Q: What surface does this 65-residue minibinder cover on its target, a bacterial antitoxin?

The target sequence is: MVDVDLIKKKLVQLREYKKQINEFKNITLNQYTNDWKTQRTIERTLQIMVESCLDIANHIISDSSFRLPNNSADTFRILSENKILPNKLMNELIRMVQFRNFIVHNYERIDGSIVTNILKKKLIVFDKFSLQIIKYLKFK

The starting binder is: QNLSDEEREELIDYRVLENFPEELLENWSDLDDDEKEDSFRKWFYGNGYDNPSVAKEVLEWLKFI

Co-folded model of the target and the binder:
């Protein structure tokens, strides 16, 4: 059974990270690339936000007895299969998982223009996710 | 097709959340509770919704995001 109060608390936490990352929304590529402390702060905060979305999704999957995910990206596919996320939002979240994987696993140096583009244009993905989750919790 | 009053209100609640505007959503996390309520009610009544019970119910859920 889905623990609604736990997920509400996680949504509030995600909102607080969103408020923090918004302070960097208009950072320039030059500012980002020339300040390693700012790089670490931005990358870590975005990583935590993606991991929060995954954590919320995994709670829903486990408590609803949906199929088990094969990988982190599959977590969002399962929510879309069960009509919790529209396909467009699912794909945006999967791209965020790919971004997180580059940061966490150090596969390659991340292109700073990818980070500044996420900050400028893609942070709404987290708000859209949160909205879909409250719709699910209210109407389940 | 006779829906109960409760079923009709739930459908409206769902429609309100489904139609919640992206421009309001984008800035939502930066608003305090009073600002959220004011901007939500302005949008809600400005778009032809008219049931205060629906506004209250939907806003309570939106406060978690």
């Amino acid at each position: 059974m889905v623990d609604v109060d736990l997920i509400k608390k996680k949504l509030v936490q995600l909102r607080e990270y969103k408020k923090q990352i918004n302070e960097f929304k208009n950072i320039t590529l030059n500012q980002y690339t020339n300040d390693w402390k700012t790089q670490r702060t931005i990358e870590r905060t975005l990583q935590i936000m993606v991991e929060s979305c995954l954590d919320i999704a995994n709670h829903i999957i486990s408590d609803s007895s949906f199929r088990l995910p094969n990988n982190s990206a599959d977590t969002f596919r399962i929510l879309s299969e069960n009509k919790i996320l529209p396909n467009k939002l699912m794909n945006e979240l999967i791209r965020m998982v790919q971004f997180r994987n580059f940061i966490v696993h150090n596969y390659e140096r991340i292109d700073g223009s990818i980070v500044t583009n996420i900050l400028k244009k893609k942070l709404i993905v987290f708000d859209k996710f949160s909205l879909q989750i409250i719709k699910y919790l209210k109407f389940k | 097709q006779n829906l109960s009053d409760e079923e009709r209100e739930e459908l409206i609640d769902y429609r309100v959340l489904e139609n919640f505007p992206e421009e309001l959503l984008e800035n939502w996390s930066d608003l305090d509770d009073d600002e959220k309520e004011d901007s939500f009610r302005k949008w809600f009544y400005g778009n032809g919704y008219d049931n205060p019970s629906v506004a209250k119910e939907v806003l309570e859920w939106l406060k978690f995001i």

A: It covers a helical surface rich in positive charge. The target's Lys8, Arg15, Lys128, Lys135 and Lys138 lie among nonpolar side chains such as Leu131, Ile134 and Phe139. The structures and binding changes discussed here are all computed, with none measured.

Q: The binder's Phe64, in helix 4, rests against the target's Lys8. In your opinion, does Phe64Lys push predicted affinity up or down?

A: Down, by a large margin. This candidate has no reliable modelled position on the target, so its contacts cannot be read. Lysine probably suffers from removing a nonpolar ring while bringing positive charge close to the target's Lys8. The starting design remains the current lead.

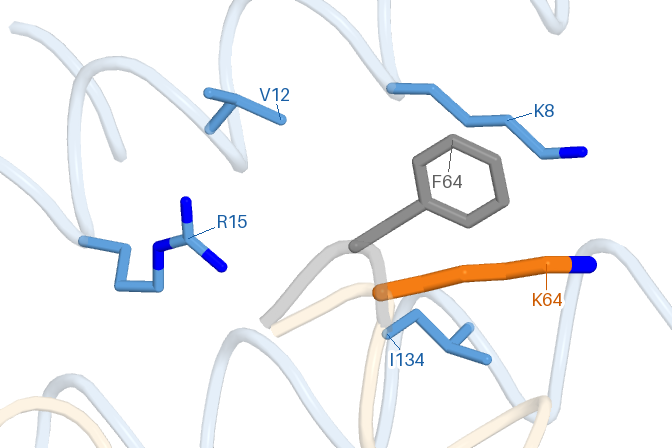
Phe64Lys is shown with the old side chain in gray, the new one in orange, and the target's Lys8, Val12, Arg15 and Ile134 in blue. Dashes in these pictures mark polar contacts in a single prediction; only those that persist from model to model count as bonds in the text.

Q: Trp61, also in binder helix 4, lies against the target's Lys8, Ile134, Leu137 and Lys138. True or false: Trp61Gln strengthens predicted binding.

A: False; binding is predicted to weaken. Glutamine only grazes the target's Lys8, Ile134 and Lys138. The binder's Asp13 also loses its packing and salt bridge with Lys138, and its Ile65 loses contact with Ile134. The broad indole ring seems to support neighboring contacts in a way that a smaller, polar side chain cannot. Trp61 stays.

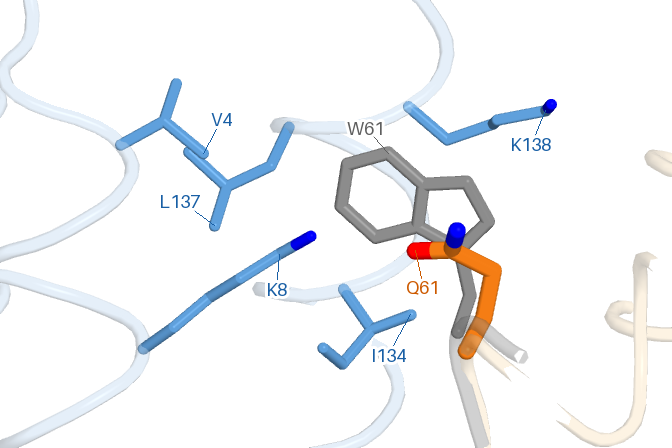
Trp61Gln is shown with the target's Val4, Lys8, Ile134, Leu137 and Lys138.

Q: Ile65, at the binder's C-terminus, nestles against the target's Ser130, Leu131 and Ile134. Would you rate Ile65Tyr as positive, negative or null for affinity?

A: Strongly negative, the prediction says, and no dependable bound arrangement emerges. A plausible reading is that this mostly nonpolar patch accommodates a compact, branched side chain but not a long ring tipped with a hydroxyl. Ile65 is kept.

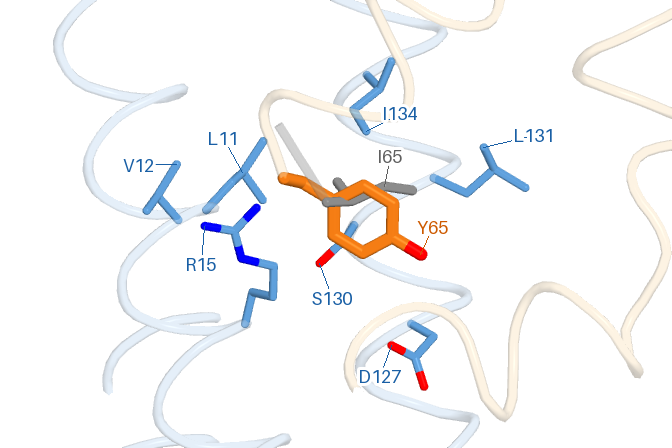
Ile65Tyr is shown with target residues including Ser130, Leu131 and Ile134.

Q: Glu57, in binder helix 4, forms a salt bridge with the target's Lys138. What would you expect from Glu57Met?

A: Expect weaker binding, likely. Methionine just brushes Lys138 and has no charge to pair with it. The binder's Glu10 gains a contact with the target's Phe139, but that apparently does not repay the lost salt bridge. The current lead is unchanged.

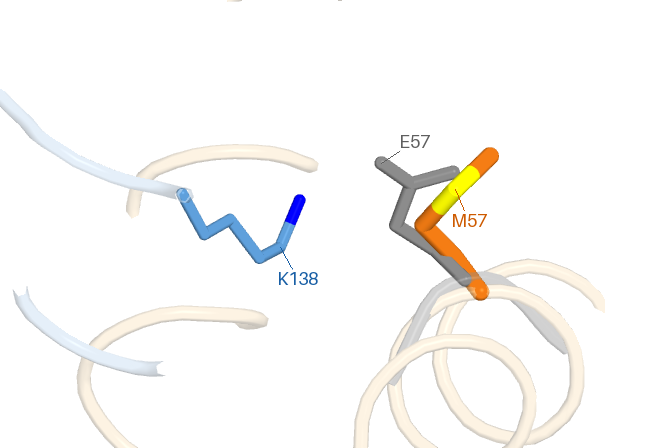
Glu57Met is shown with the target's Lys138.

Q: Asp13, in binder helix 1, touches the target's Lys138 and Phe139 and makes a salt bridge with that lysine. Any binding benefit from Asp13Glu?

A: Yes, a large predicted benefit. Glutamate keeps the same partners and the salt bridge, while elsewhere the binder's Ser29 gains a hydrogen bond to the target's Lys18. The extra methylene may let the acid meet Lys138 at a more comfortable distance, though such similar contacts do not fully explain the size of the gain. This candidate becomes the current lead.

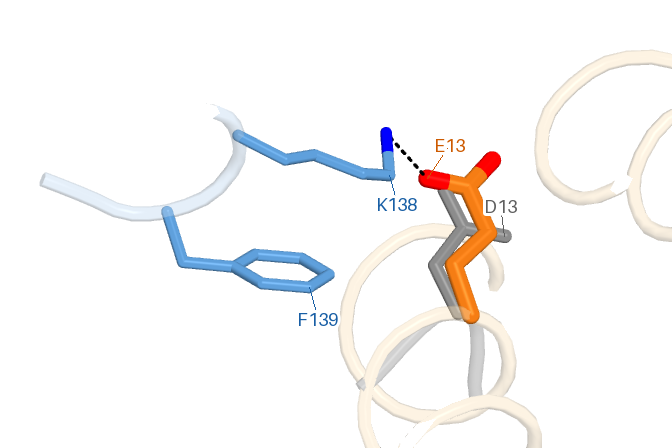
Asp13Glu is shown with the target's Lys138 and Phe139.

Q: Next door, the binder's Tyr14 leans on the target's Lys135 and Phe139. Does Tyr14Leu make the binder stickier?

A: No, it is predicted to be far less sticky, and the complex is too uncertain to describe. Tyrosine's flat ring may cover the phenylalanine and the hydrocarbon stem of the lysine in a way that the shorter leucine cannot. Tyr14 stays.

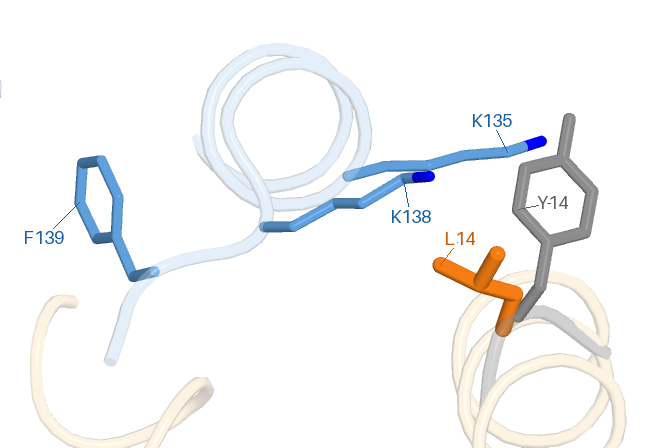
Tyr14Leu is shown with the target's Lys135, Lys138 and Phe139.

Q: Back at the binder's Phe64, whose partner is the target's Lys8, would you say Phe64Ile moves predicted affinity up or down?

A: Up. Isoleucine keeps the Lys8 contact, adds the target's Leu11 and Ile134, and makes a backbone hydrogen bond to its Arg15. A branched aliphatic side chain probably settles among these residues better than the flat ring does. The current lead now carries both Asp13Glu and Phe64Ile.

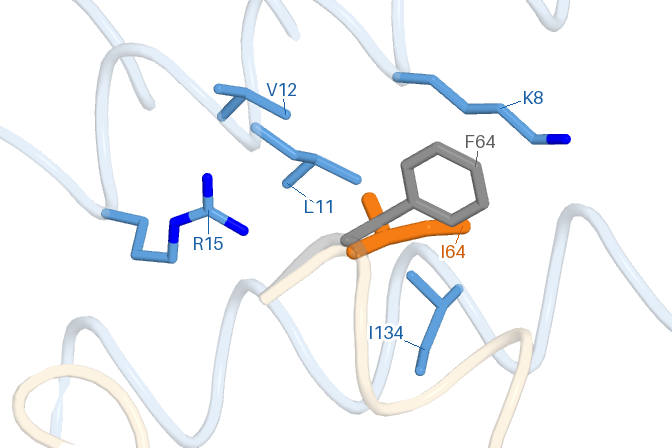
Phe64Ile is shown with the target's Lys8, Leu11, Val12, Arg15 and Ile134.

Q: Asp38, in binder helix 3, has no lasting contact with the target. True or false: Asp38Glu strengthens binding.

A: False; predicted binding is essentially unchanged. Glutamate finds no steady partner either. Lengthening an acid, which helps at position 13, presumably does little where there is nothing to reach. The replacement is not carried forward.

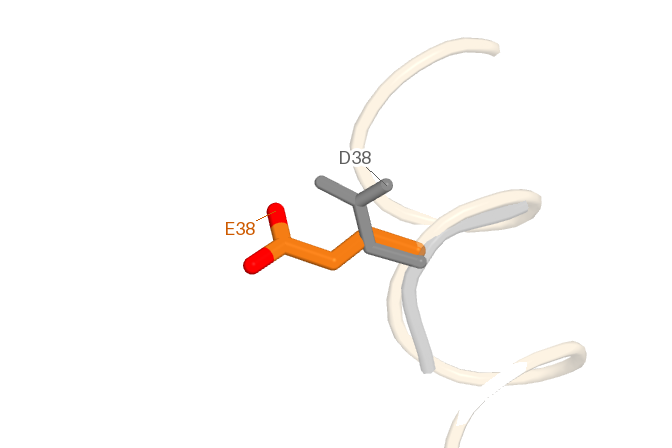
Asp38Glu is shown, with no target residue near enough to draw.

Q: Glu22, in binder helix 2, sits against the target's Ile124 and Lys128 and forms a salt bridge with the latter. Is Glu22Trp positive, negative or null for predicted affinity?

A: Negative, most likely. Tryptophan touches both residues but cannot make the salt bridge, and the binder's Leu17 loses contact with the target's Lys135. Complementary charge appears to be worth more here than added bulk, so Glu22 remains.

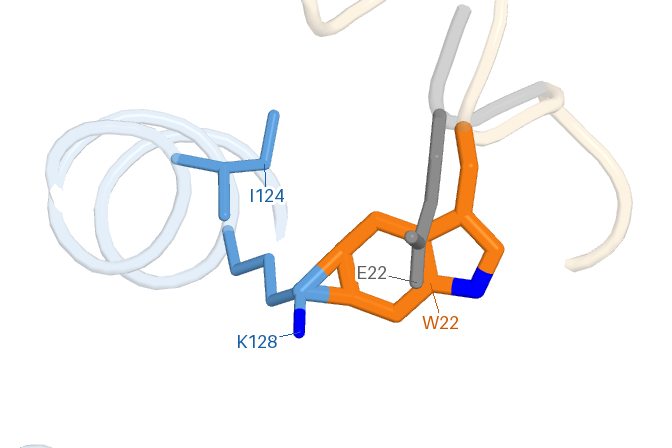
Glu22Trp is shown with the target's Ile124 and Lys128.

Q: The binder's Ile64 contacts the target's Lys8, Leu11 and Ile134, with a backbone hydrogen bond to Arg15. What should I expect from Ile64Lys?

A: Expect binding to weaken. Lysine still lies against the target's Lys8, placing like charges together, and the other contacts at this position disappear. A new contact between the binder's Leu17 and the target's Lys138 does not make up the difference. As with Phe64Lys, repulsion and lost nonpolar packing are the likely causes. Ile64 is kept.

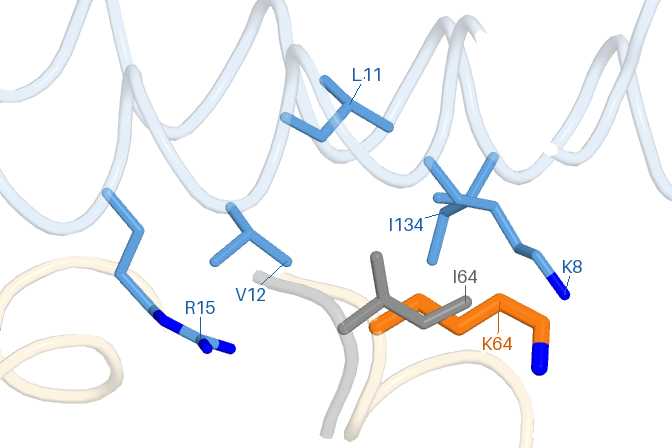
Ile64Lys is shown with the target's Lys8, Leu11, Val12, Arg15 and Ile134.

Q: In the current lead, Trp61 still spans the target's Lys8, Ile134, Leu137 and Lys138. Is there any binding benefit from Trp61Tyr?

A: None. It is a major predicted liability, and the candidate cannot be placed on the target with confidence. Being aromatic seems insufficient, perhaps because the site needs the breadth and shape of tryptophan's fused rings. The current lead stands.

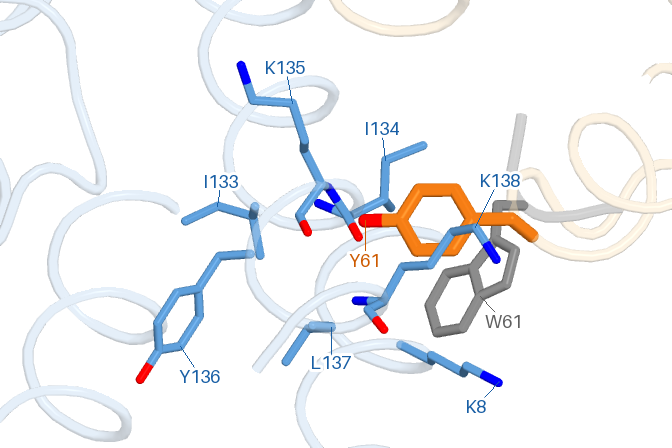
Trp61Tyr is laid onto the earlier design's pose, with target residues including Lys8, Ile134, Leu137 and Lys138.

Q: With that same tryptophan and its partners as the starting point, does Trp61Ile make the binder stickier?

A: No, much less sticky, by the prediction. Isoleucine touches the target's Ile134 and Lys138 but misses Lys8 and Leu137. The binder's Glu13 also stops packing against Lys138, and its Ile64 loses the target's Leu11. Isoleucine is nonpolar but probably too small to span the site, so Trp61 is retained.

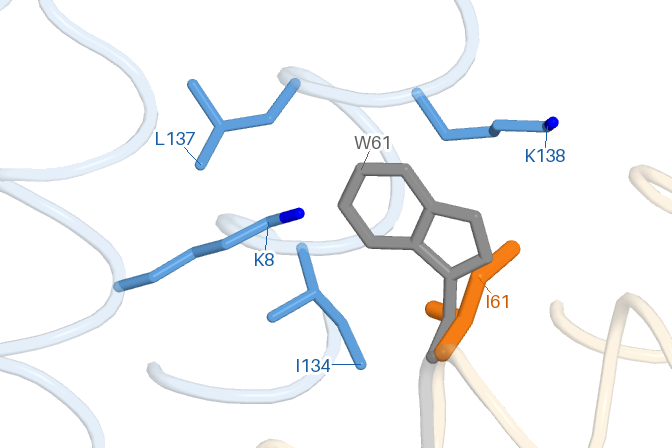
Trp61Ile is shown with the target's Lys8, Ile134, Leu137 and Lys138.

Q: Ser29, in helix 2 of the current lead, only skims the target's Arg15, Lys18, Lys19 and Asp127. Which way do you think Ser29Trp pushes predicted affinity?

A: Down. Tryptophan does settle against the target's Lys19 and Asn22, but the binder's Asp30 loses its hydrogen bond to Asn22. On this polar stretch, the ring may displace an interaction more useful than the packing it adds. Ser29 stays.

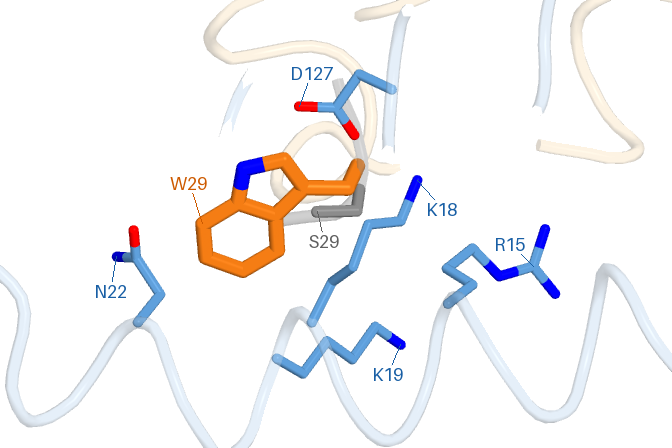
Ser29Trp is shown with the target's Arg15, Lys18, Lys19, Asn22 and Asp127.

Q: Take the binder's Trp61 again, lying across the target's Lys8, Ile134, Leu137 and Lys138. True or false: Trp61Leu strengthens binding.

A: False; computed binding gets much weaker. Leucine retains only Lys138, and the binder's Glu13 loses both its packing and its salt bridge with that target residue. This suggests that the tryptophan helps hold Lys138 where the acid can meet it. The current lead is unchanged.

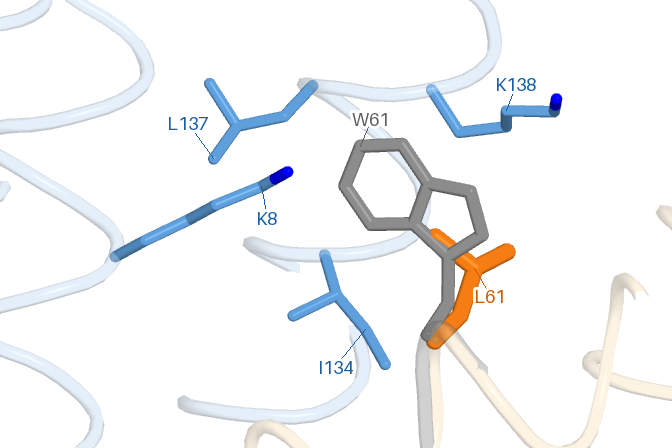
Trp61Leu is shown with the target's Lys8, Ile134, Leu137 and Lys138.

Q: Trp61Asp puts an acid where the binder's tryptophan meets those same target lysines and nonpolar residues. Do you rate it positive, negative or null?

A: Heavily negative for predicted affinity, with no trustworthy bound structure. Despite the nearby positive charges, a short carboxylate is probably a poor cover for the target's Ile134 and Leu137, and costly to pull out of water. Trp61 remains.

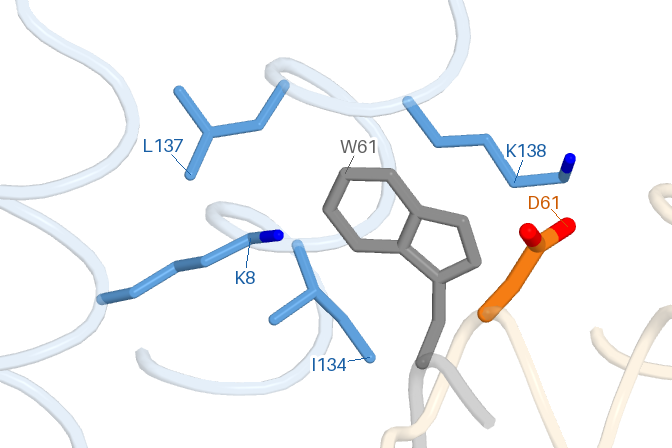
Trp61Asp is laid onto the earlier design's pose, with the target's Lys8, Ile134, Leu137 and Lys138.

Q: Asp50 sits in a binder loop without any persistent target contact. Any binding benefit from Asp50Lys?

A: Yes, a predicted benefit. Lysine makes no persistent contact either, so the interface contacts do not explain it. An effect on the loop, or on the charge balance within this acidic binder, is possible but speculative. This candidate becomes the current lead.

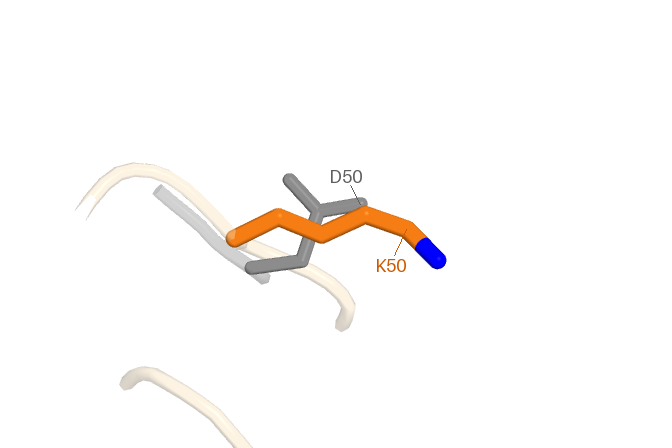
Asp50Lys is shown, with no target residue near enough to draw.

Q: Which candidate ranks best overall?

A: The one combining Asp13Glu, Asp50Lys and Phe64Ile. It is predicted to bind far better than the starting design, and its interface is modelled with confidence.

Its sequence is: QNLSDEEREELIEYRVLENFPEELLENWSDLDDDEKEDSFRKWFYGNGYKNPSVAKEVLEWLKII

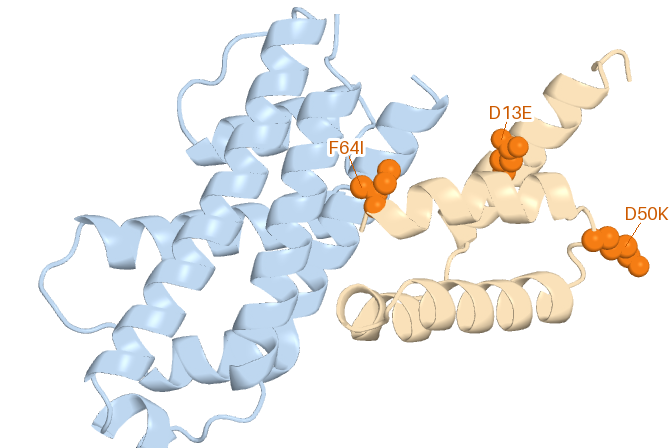
The whole final complex is shown with the target in pale blue, the binder in pale orange, and the side chains from Asp13Glu, Asp50Lys and Phe64Ile as orange spheres.

Q: What does this target want from a binder?

A: The predictions favor closely fitted nonpolar side chains, flanked by acids that pair with the target's lysines. At the binder's C-terminal end, that means tryptophan at 61 across the target's Lys8, Ile134, Leu137 and Lys138, isoleucine at 64 against Lys8 and Leu11, and isoleucine at 65 against Ser130, Leu131 and Ile134. In binder helix 1, tyrosine is preferred to leucine at 14, facing the target's Lys135 and Phe139. The binder's Leu17, Phe20 and Leu25 add further packing, though no candidate varies them.

Among polar binder positions, the predictions favor glutamate at 13 and 57 for the target's Lys138, and at 22 for its Lys128. The binder's small Ser29 and Asp30 supply hydrogen bonds to the target's Lys18 and Asn22. Lysine is favored at binder position 50, for reasons that remain unclear.

The predictions argue against shrinking the binder's Trp61, putting lysine at 64, placing bulky rings at 29 or 65, and trading salt bridges for nonpolar bulk.